A nanobody against a Vibrio viridaestus DUF2358 protein

Our starting design is a nanobody that lays its CDR3 loop along a strand of the target, a DUF2358 domain-containing protein from Vibrio viridaestus. The two pair backbone to backbone, like neighbors in a beta sheet. All structures and binding outcomes here are in silico predictions, with nothing measured.

Here is the target: MVIFPLQGRQISSELCHELSEFLTANKGMFEQRLIPDFSHIDHMAHNVNGITVDAVEYIKDQRYRLKYHCDWELFRGCSDIQSSGVERDSVTFTLKTDGQIDIRFIDSTDHDTCNEF

And here is the starting nanobody: QVQLQESGGGLVQAGGSLRLSCAASRSISDFISMNWYRQPPGMQRELVATIKSGGSINYADSVKGRFTISRDRARNTVYLQMNSLKPEDTGVYYCNALLFDSETGRYESYWGQGTQVTVSS

Modelled complex:
Amino acid sequence: MVIFPLQGRQISSELCHELSEFLTANKGMFEQRLIPDFSHIDHMAHNVNGITVDAVEYIKDQRYRLKYHCDWELFRGCSDIQSSGVERDSVTFTLKTDGQIDIRFIDSTDHDTCNEF
Amino acid sequence: QVQLQESGGGLVQAGGSLRLSCAASRSISDFISMNWYRQPPGMQRELVATIKSGGSINYADSVKGRFTISRDRARNTVYLQMNSLKPEDTGVYYCNALLFDSETGRYESYWGQGTQVTVSS
């Protein structure tokens, strides 16, 4: 993950707007792990344009909430049905004092190959 | 915009019961469906129960007979009654709602923030 430039500032709610802009600019680094498979809608539904960061909210200590949405589209060729929609969700993250952002992904640690032990 | 607020989670011993609530910021009669999902530690979110606007109800096989979804339209709230809880029911339980926004012509899906359920042996 990229390092947020704290520049000597303290971790607080005052960083929320900057964190939102930073995460938007760097979404390519993490957005794929936030995009669901949309099976609760339709197996043919797919994401368009990655995620959109809606806001960052401060929780407490080093913890924040990233609010985002995923646009999706659906086309059923045989029936010529076209539908679109949006999934609105959130995830928490920790901002460390060195500026490291740790997002608590919904998909968990199952993607971490270092856990072979 | 819709806000969903889960409550009722906690620590309970195996064999115990909990009732989860999901309060919606608008009439739940507007939703196509309301759903409960859970995320066990280290796993993906999985569907637990569904109630559709017409009253149709479905459960995951792992919870049939133990869990009951219901709704209170007057309070705009959906419930999950969880009986005979097992350690494998441990996880974060999320409320989800699906609606069609006639002004935008788009389907909208909303997730709550989740409530932790921990079942000790």

Numbering is sequential along each chain, with no antibody scheme. The nanobody's Tyr107, Ser109 and Trp111 hydrogen bond through their backbones to the target's Ser84, Val86 and Arg88. Nearby, framework residues Gln39 and Arg45 meet the target's Ile106 and Asp89. Every replacement is in the nanobody, and each mutant is compared with the parent sequence, the best design so far.

We begin with lysine in place of Glu108 and valine in place of Ser109. The glutamate forms a salt bridge with the target's Arg88, and the serine hydrogen bonds to its Glu87. This pair is expected to weaken binding greatly. No reliable pose emerges, plausibly because lysine sets like charges together while valine removes a hydroxyl.

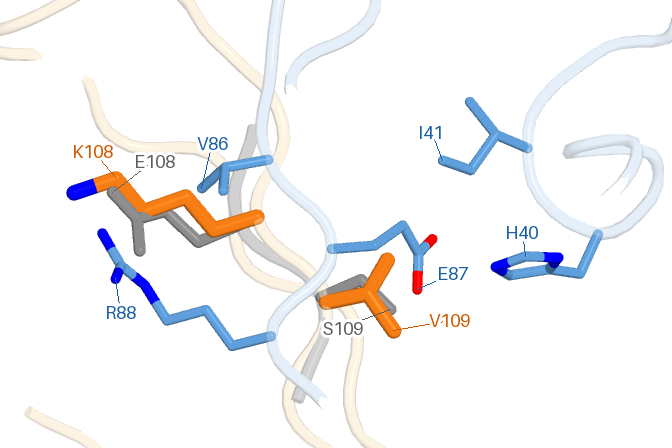
Lys108 and Val109 overlaid on the parent pose near target Glu87 and Arg88, with old side chains gray, new ones orange and target residues blue. In every panel, a dashed line is a polar contact in that particular model; the discussion ignores those that don't recur across predictions.

Next comes leucine in place of Gly105, which only grazes the target's Ser84, with asparagine in place of Ser109, the partner of its Glu87. The computed verdict is sharply reduced binding. The mutant finds no convincing placement. Glycine allows unusual backbone angles, which this loop may need, though either replacement could be responsible.

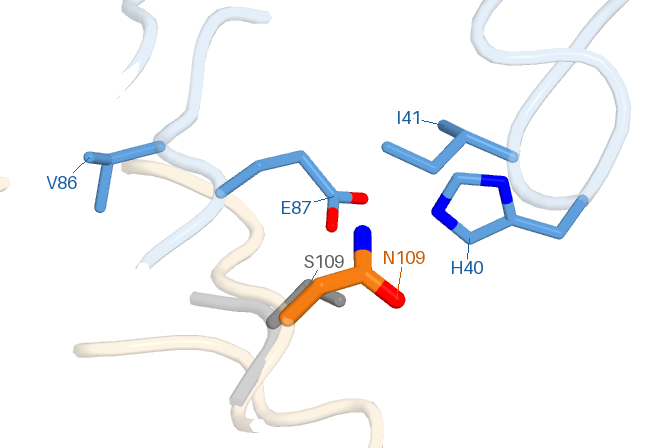
Asn109 overlaid on the parent pose near target Val86 and Glu87.

Now take threonine in place of both Glu108 and Ser109, which contact the target's Val86, Glu87 and Arg88. In the model, this appears to compromise binding severely. The pose is uncertain. Threonine suits strands and keeps a hydroxyl, but it cannot supply the salt bridge, and its methyl group may crowd position 109.

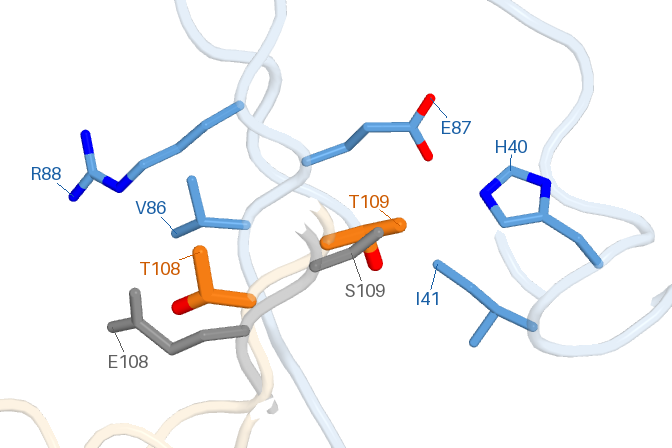
Thr108 and Thr109 near target Val86, Glu87 and Arg88.

Another mutant has valine in place of Gly105, beside the target's Ser84, and serine in place of Arg106, which bridges to its Asp71 and lies against Ser84 and Gly85. The combination seems strongly unfavorable to predicted binding. With no dependable pose, we can only suspect a stiffer loop or the loss of arginine's reach.

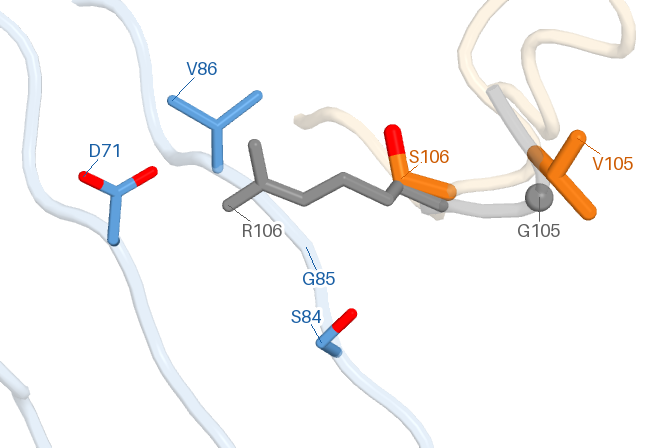
Val105 and Ser106 overlaid on the parent pose near target Asp71 and Ser84.

Consider arginine in place of Tyr107 and phenylalanine in place of Tyr110. The first tyrosine rests on the target's Trp72 and Ser83, the second on its Arg88. The predicted effect is a large reduction in binding, without a credible pose. Phenylalanine removes only a hydroxyl, so losing the ring beside Trp72 is the likelier cause.

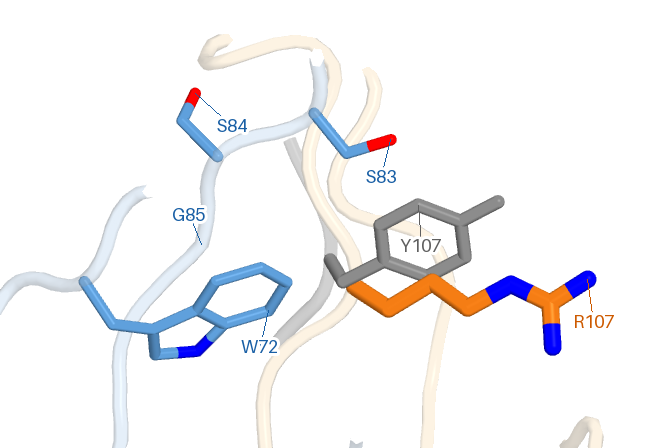
Arg107 overlaid on the parent pose near target Trp72 and Ser83.

Then we have glutamate in place of Tyr107 and histidine in place of Glu108, the partners of the target's Trp72 and Arg88. Predicted binding heads steeply downward. The model cannot place this mutant with confidence, perhaps because an aromatic contact and a charge pair go together.

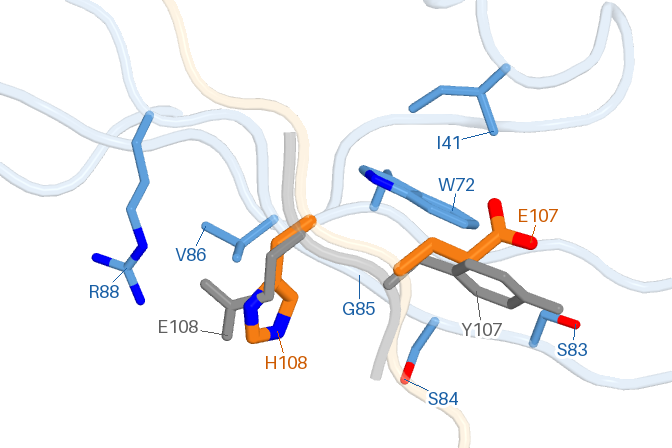
Glu107 and His108 overlaid on the parent pose near target Trp72 and Arg88.

We turn to threonine in place of Gly105, near the target's Ser84, and asparagine in place of Ser109, against its Glu87. These are expected to weaken binding substantially. Again no pose is trustworthy. A smaller, polar residue at 105 does no evident good compared with leucine, but both mutants share Asn109, so the cause stays open.

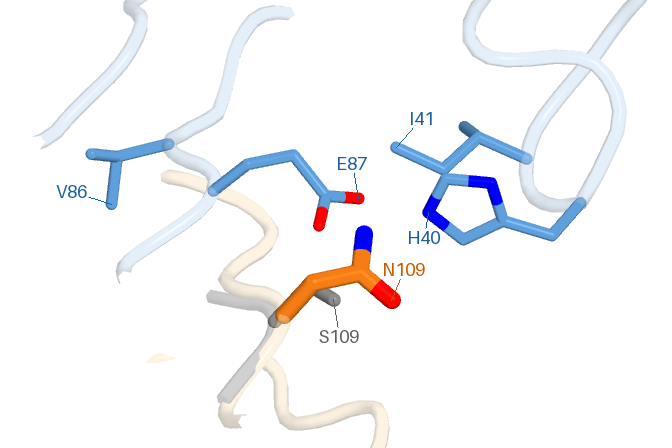
Asn109 overlaid on the parent pose near target Ile41 and Glu87.

Now for histidine in place of Asn96, which just brushes the target's Glu87, and leucine in place of Tyr110, which lies on its Arg88. The computed verdict is greatly improved binding, and this becomes the parent sequence. His96 lightly touches the target's His40, while Leu110 keeps the contact with Arg88. The nanobody's Gln1 gains a hydrogen bond to that arginine, and Ser109 now meets the target's Ile41. A smaller residue at 110 may let the partners settle together, but we cannot divide the credit.

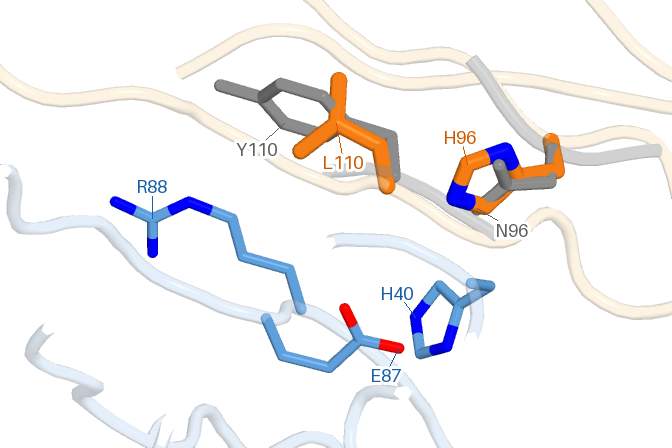
His96 and Leu110 near target His40, Glu87 and Arg88.

On this new parent, try tyrosine in place of Ser109, which touches the target's Ile41 and Glu87, and tryptophan in place of Leu110, on its Arg88. The modelled pair appears to compromise binding badly. The backbone pairing survives, Trp110 lies on Arg88, and Tyr109 additionally reaches the target's His40 and Trp72. However, position 109 loses its hydrogen bond to Glu87, Gln1 loses its bond to Arg88, and Arg45 leaves the target's Ile106. The extra bulk probably costs more than it contributes.

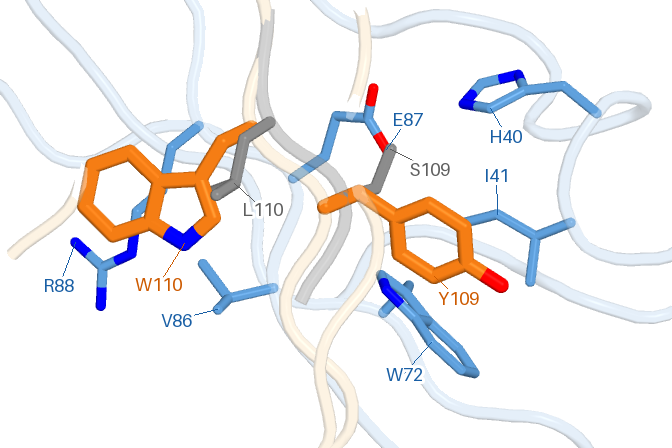
Tyr109 and Trp110 near target His40, Trp72, Glu87 and Arg88.

Next is serine in place of Gly105 and valine in place of Tyr107, residues that sit by the target's Ser84 and Trp72. In the prediction, this seems highly unfavorable to binding, leaving no settled pose. Valine is hydrophobic but may be too short to cover the tryptophan, and even serine could restrict the loop.

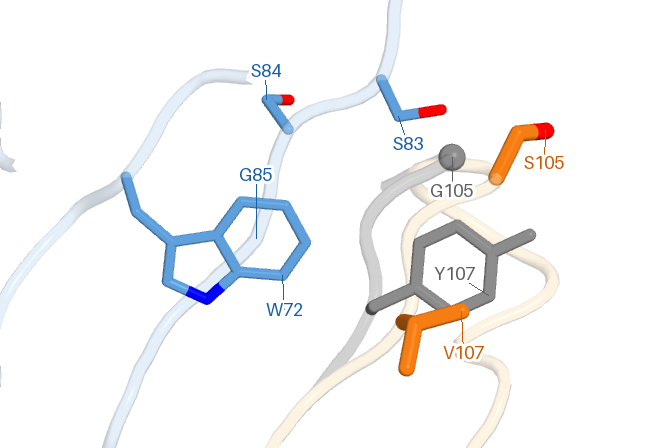
Ser105 and Val107 overlaid on the parent pose near target Trp72 and Ser84.

Take histidine in place of Arg106, which contacts the target's Asp71, Ser84 and Gly85, and glutamine in place of Leu110, which rests on its Arg88. The predicted effect on binding is an improvement, and both replacements join the parent sequence. His106 gives up Asp71 and Gly85 but keeps a hydrogen bond to Ser84. Gln110 still lies on Arg88 and now bonds to its backbone, and His96 gains a hydrogen bond to the target's Glu87. These polar contacts may outweigh the lost salt bridge and some lost packing at Tyr107 and Ser109.

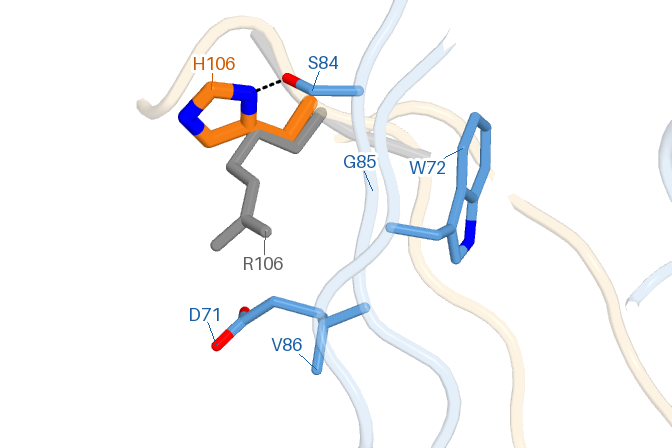
His106 near target Asp71, Ser84 and Gly85.

From there we put phenylalanine in place of Ser109 and isoleucine in place of Gln110, which hydrogen bond to the target's Glu87 and Arg88. Predicted binding moves in neither direction to speak of, so the parent stays. The pose, however, changes. Phe109 sits against the target's Phe4, Pro5 and Glu18, and Ile110 has no lasting contact. This tells us little about whether the original site would accept them.

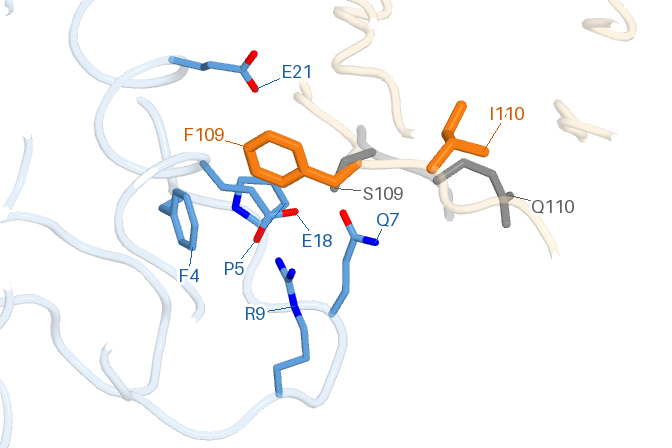
Phe109 and Ile110 near target Phe4, Pro5 and Glu18, with the parent overlaid.

Now consider phenylalanine in place of Tyr107, on the target's Trp72, and arginine in place of Ser109, on its Glu87. The pair is expected to weaken binding considerably. Arg109 forms a salt bridge with Glu87, but the pose shifts, and Phe107 leaves Trp72 to take the backbone partners that Ser109 had. The strand seems to slip out of register, perhaps to accommodate the long arginine.

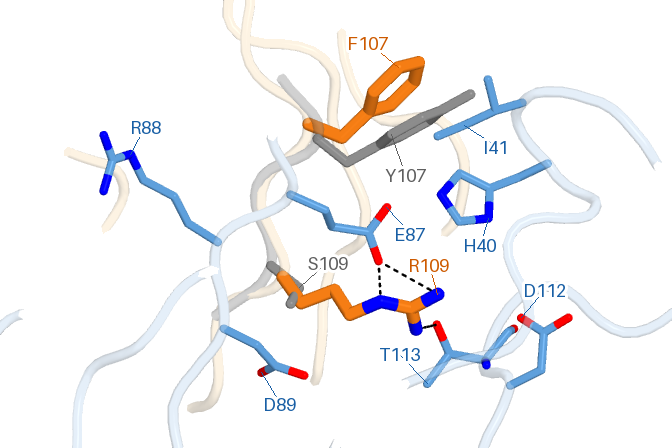
Phe107 and Arg109 near target Ile41, Glu87 and Asp89, with the parent overlaid.

The next mutant carries asparagine in place of Tyr107 and tryptophan in place of Glu108, which meet the target's Trp72 and Arg88. The computed verdict is much reduced binding, with no clear pose. Neighboring side chains on a strand point opposite ways, so a ring at 108 is unlikely to stand in for one at 107.

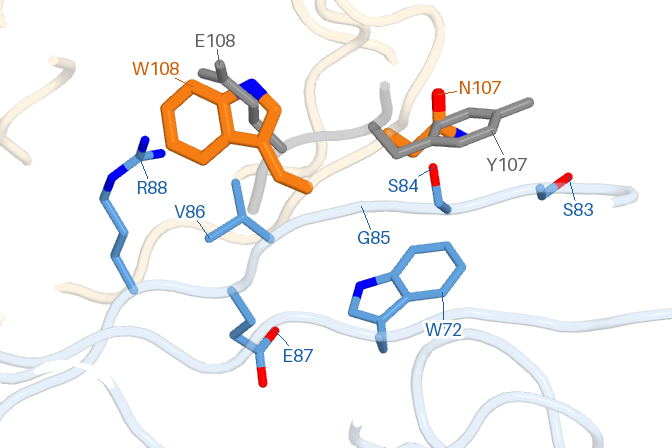
Asn107 and Trp108 overlaid on the parent pose near target Trp72 and Arg88.

Then comes asparagine in place of His96 and arginine in place of His106, restoring starting residues where the histidines bond to the target's Glu87 and Ser84. In the model, this appears to compromise binding. Arg106 recovers the salt bridge to the target's Asp71 and some packing returns elsewhere, but Asn96 hardly reaches Glu87. At least one histidine therefore seems useful, possibly His96 through its hydrogen bond.

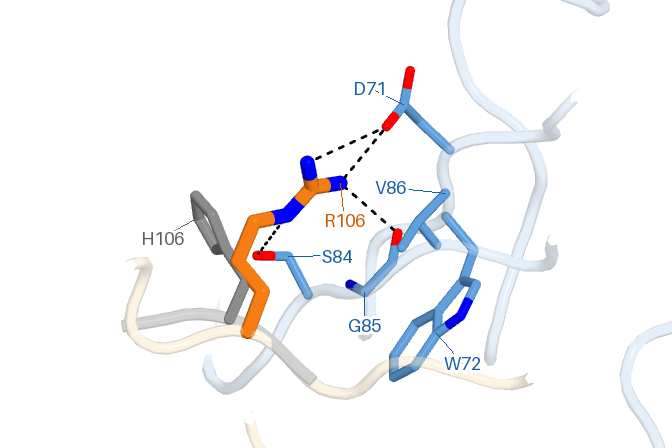
Arg106 near target Asp71, Ser84 and Gly85.

Take asparagine in place of Tyr107, against the target's Trp72, and aspartate in place of Ser109, against its Glu87. These seem very unfavorable to predicted binding. No firm pose results. Aspartate would face another negative charge, and asparagine offers the tryptophan little surface.

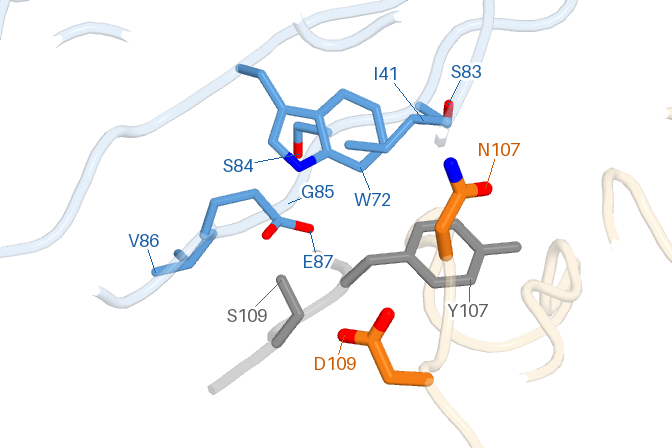
Asn107 and Asp109 near target Trp72 and Glu87.

We also have aspartate in place of Tyr107 and tyrosine in place of Ser109, again the partners of the target's Trp72 and Glu87. The predicted effect is a major reduction in binding, and the placement is unresolved. Tyr109 reached Trp72 earlier, but it apparently cannot make up for the ring lost at 107.

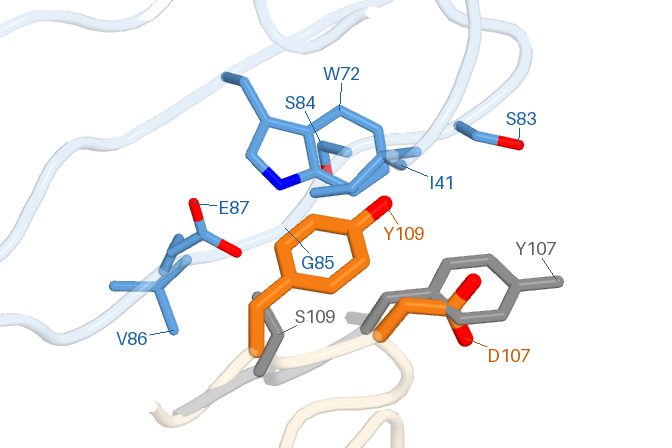
Asp107 and Tyr109 overlaid on the parent pose near target Trp72 and Glu87.

Now try arginine in place of His96, bonded to the target's Glu87, and methionine in place of Glu108, paired with its Arg88. Predicted binding turns sharply downward, with no pose we can trust. Arginine could in principle pair with Glu87, but it may be too long here, and methionine forfeits the salt bridge.

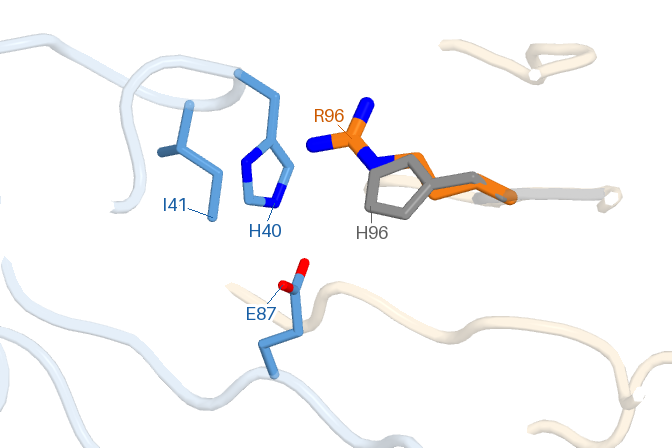
Arg96 overlaid on the parent pose near target His40 and Glu87.

The best design overall carries His96, His106 and Gln110. It has a confidently modelled interface and is predicted to bind far better than the starting nanobody.

Its sequence is: QVQLQESGGGLVQAGGSLRLSCAASRSISDFISMNWYRQPPGMQRELVATIKSGGSINYADSVKGRFTISRDRARNTVYLQMNSLKPEDTGVYYCHALLFDSETGHYESQWGQGTQVTVSS

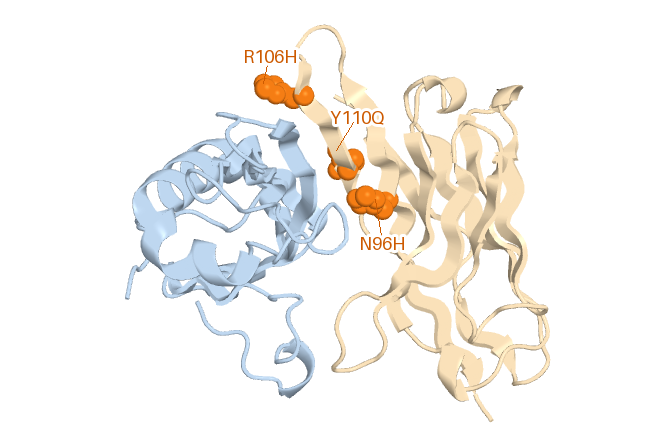
The whole final complex, target pale blue and nanobody pale orange, with side chains that differ from the start as orange spheres.

So what does this target want? The predictions favor a strand paired with its Ser84, Val86 and Arg88 through nanobody positions 107, 109 and 111. Along that strand they favor tyrosine at 107 against the target's Trp72, glutamate at 108 opposite its Arg88, and a small serine at 109 bonding to its Glu87. Around this core, they favor histidines at 96 and 106 and glutamine at 110, moderately sized polar residues that hydrogen bond to the target's Glu87, Ser84 and Arg88. The salt bridge to its Asp71 appears dispensable. The nanobody's Gln39, Arg45 and Trp111 add framework contacts, though none was varied.

The predictions argue against replacing the nanobody's Gly105 or Tyr107, removing the negative charge at 108, or adding bulk at 109 in this pose. Since every replacement came with a partner, these preferences for individual positions remain inferences.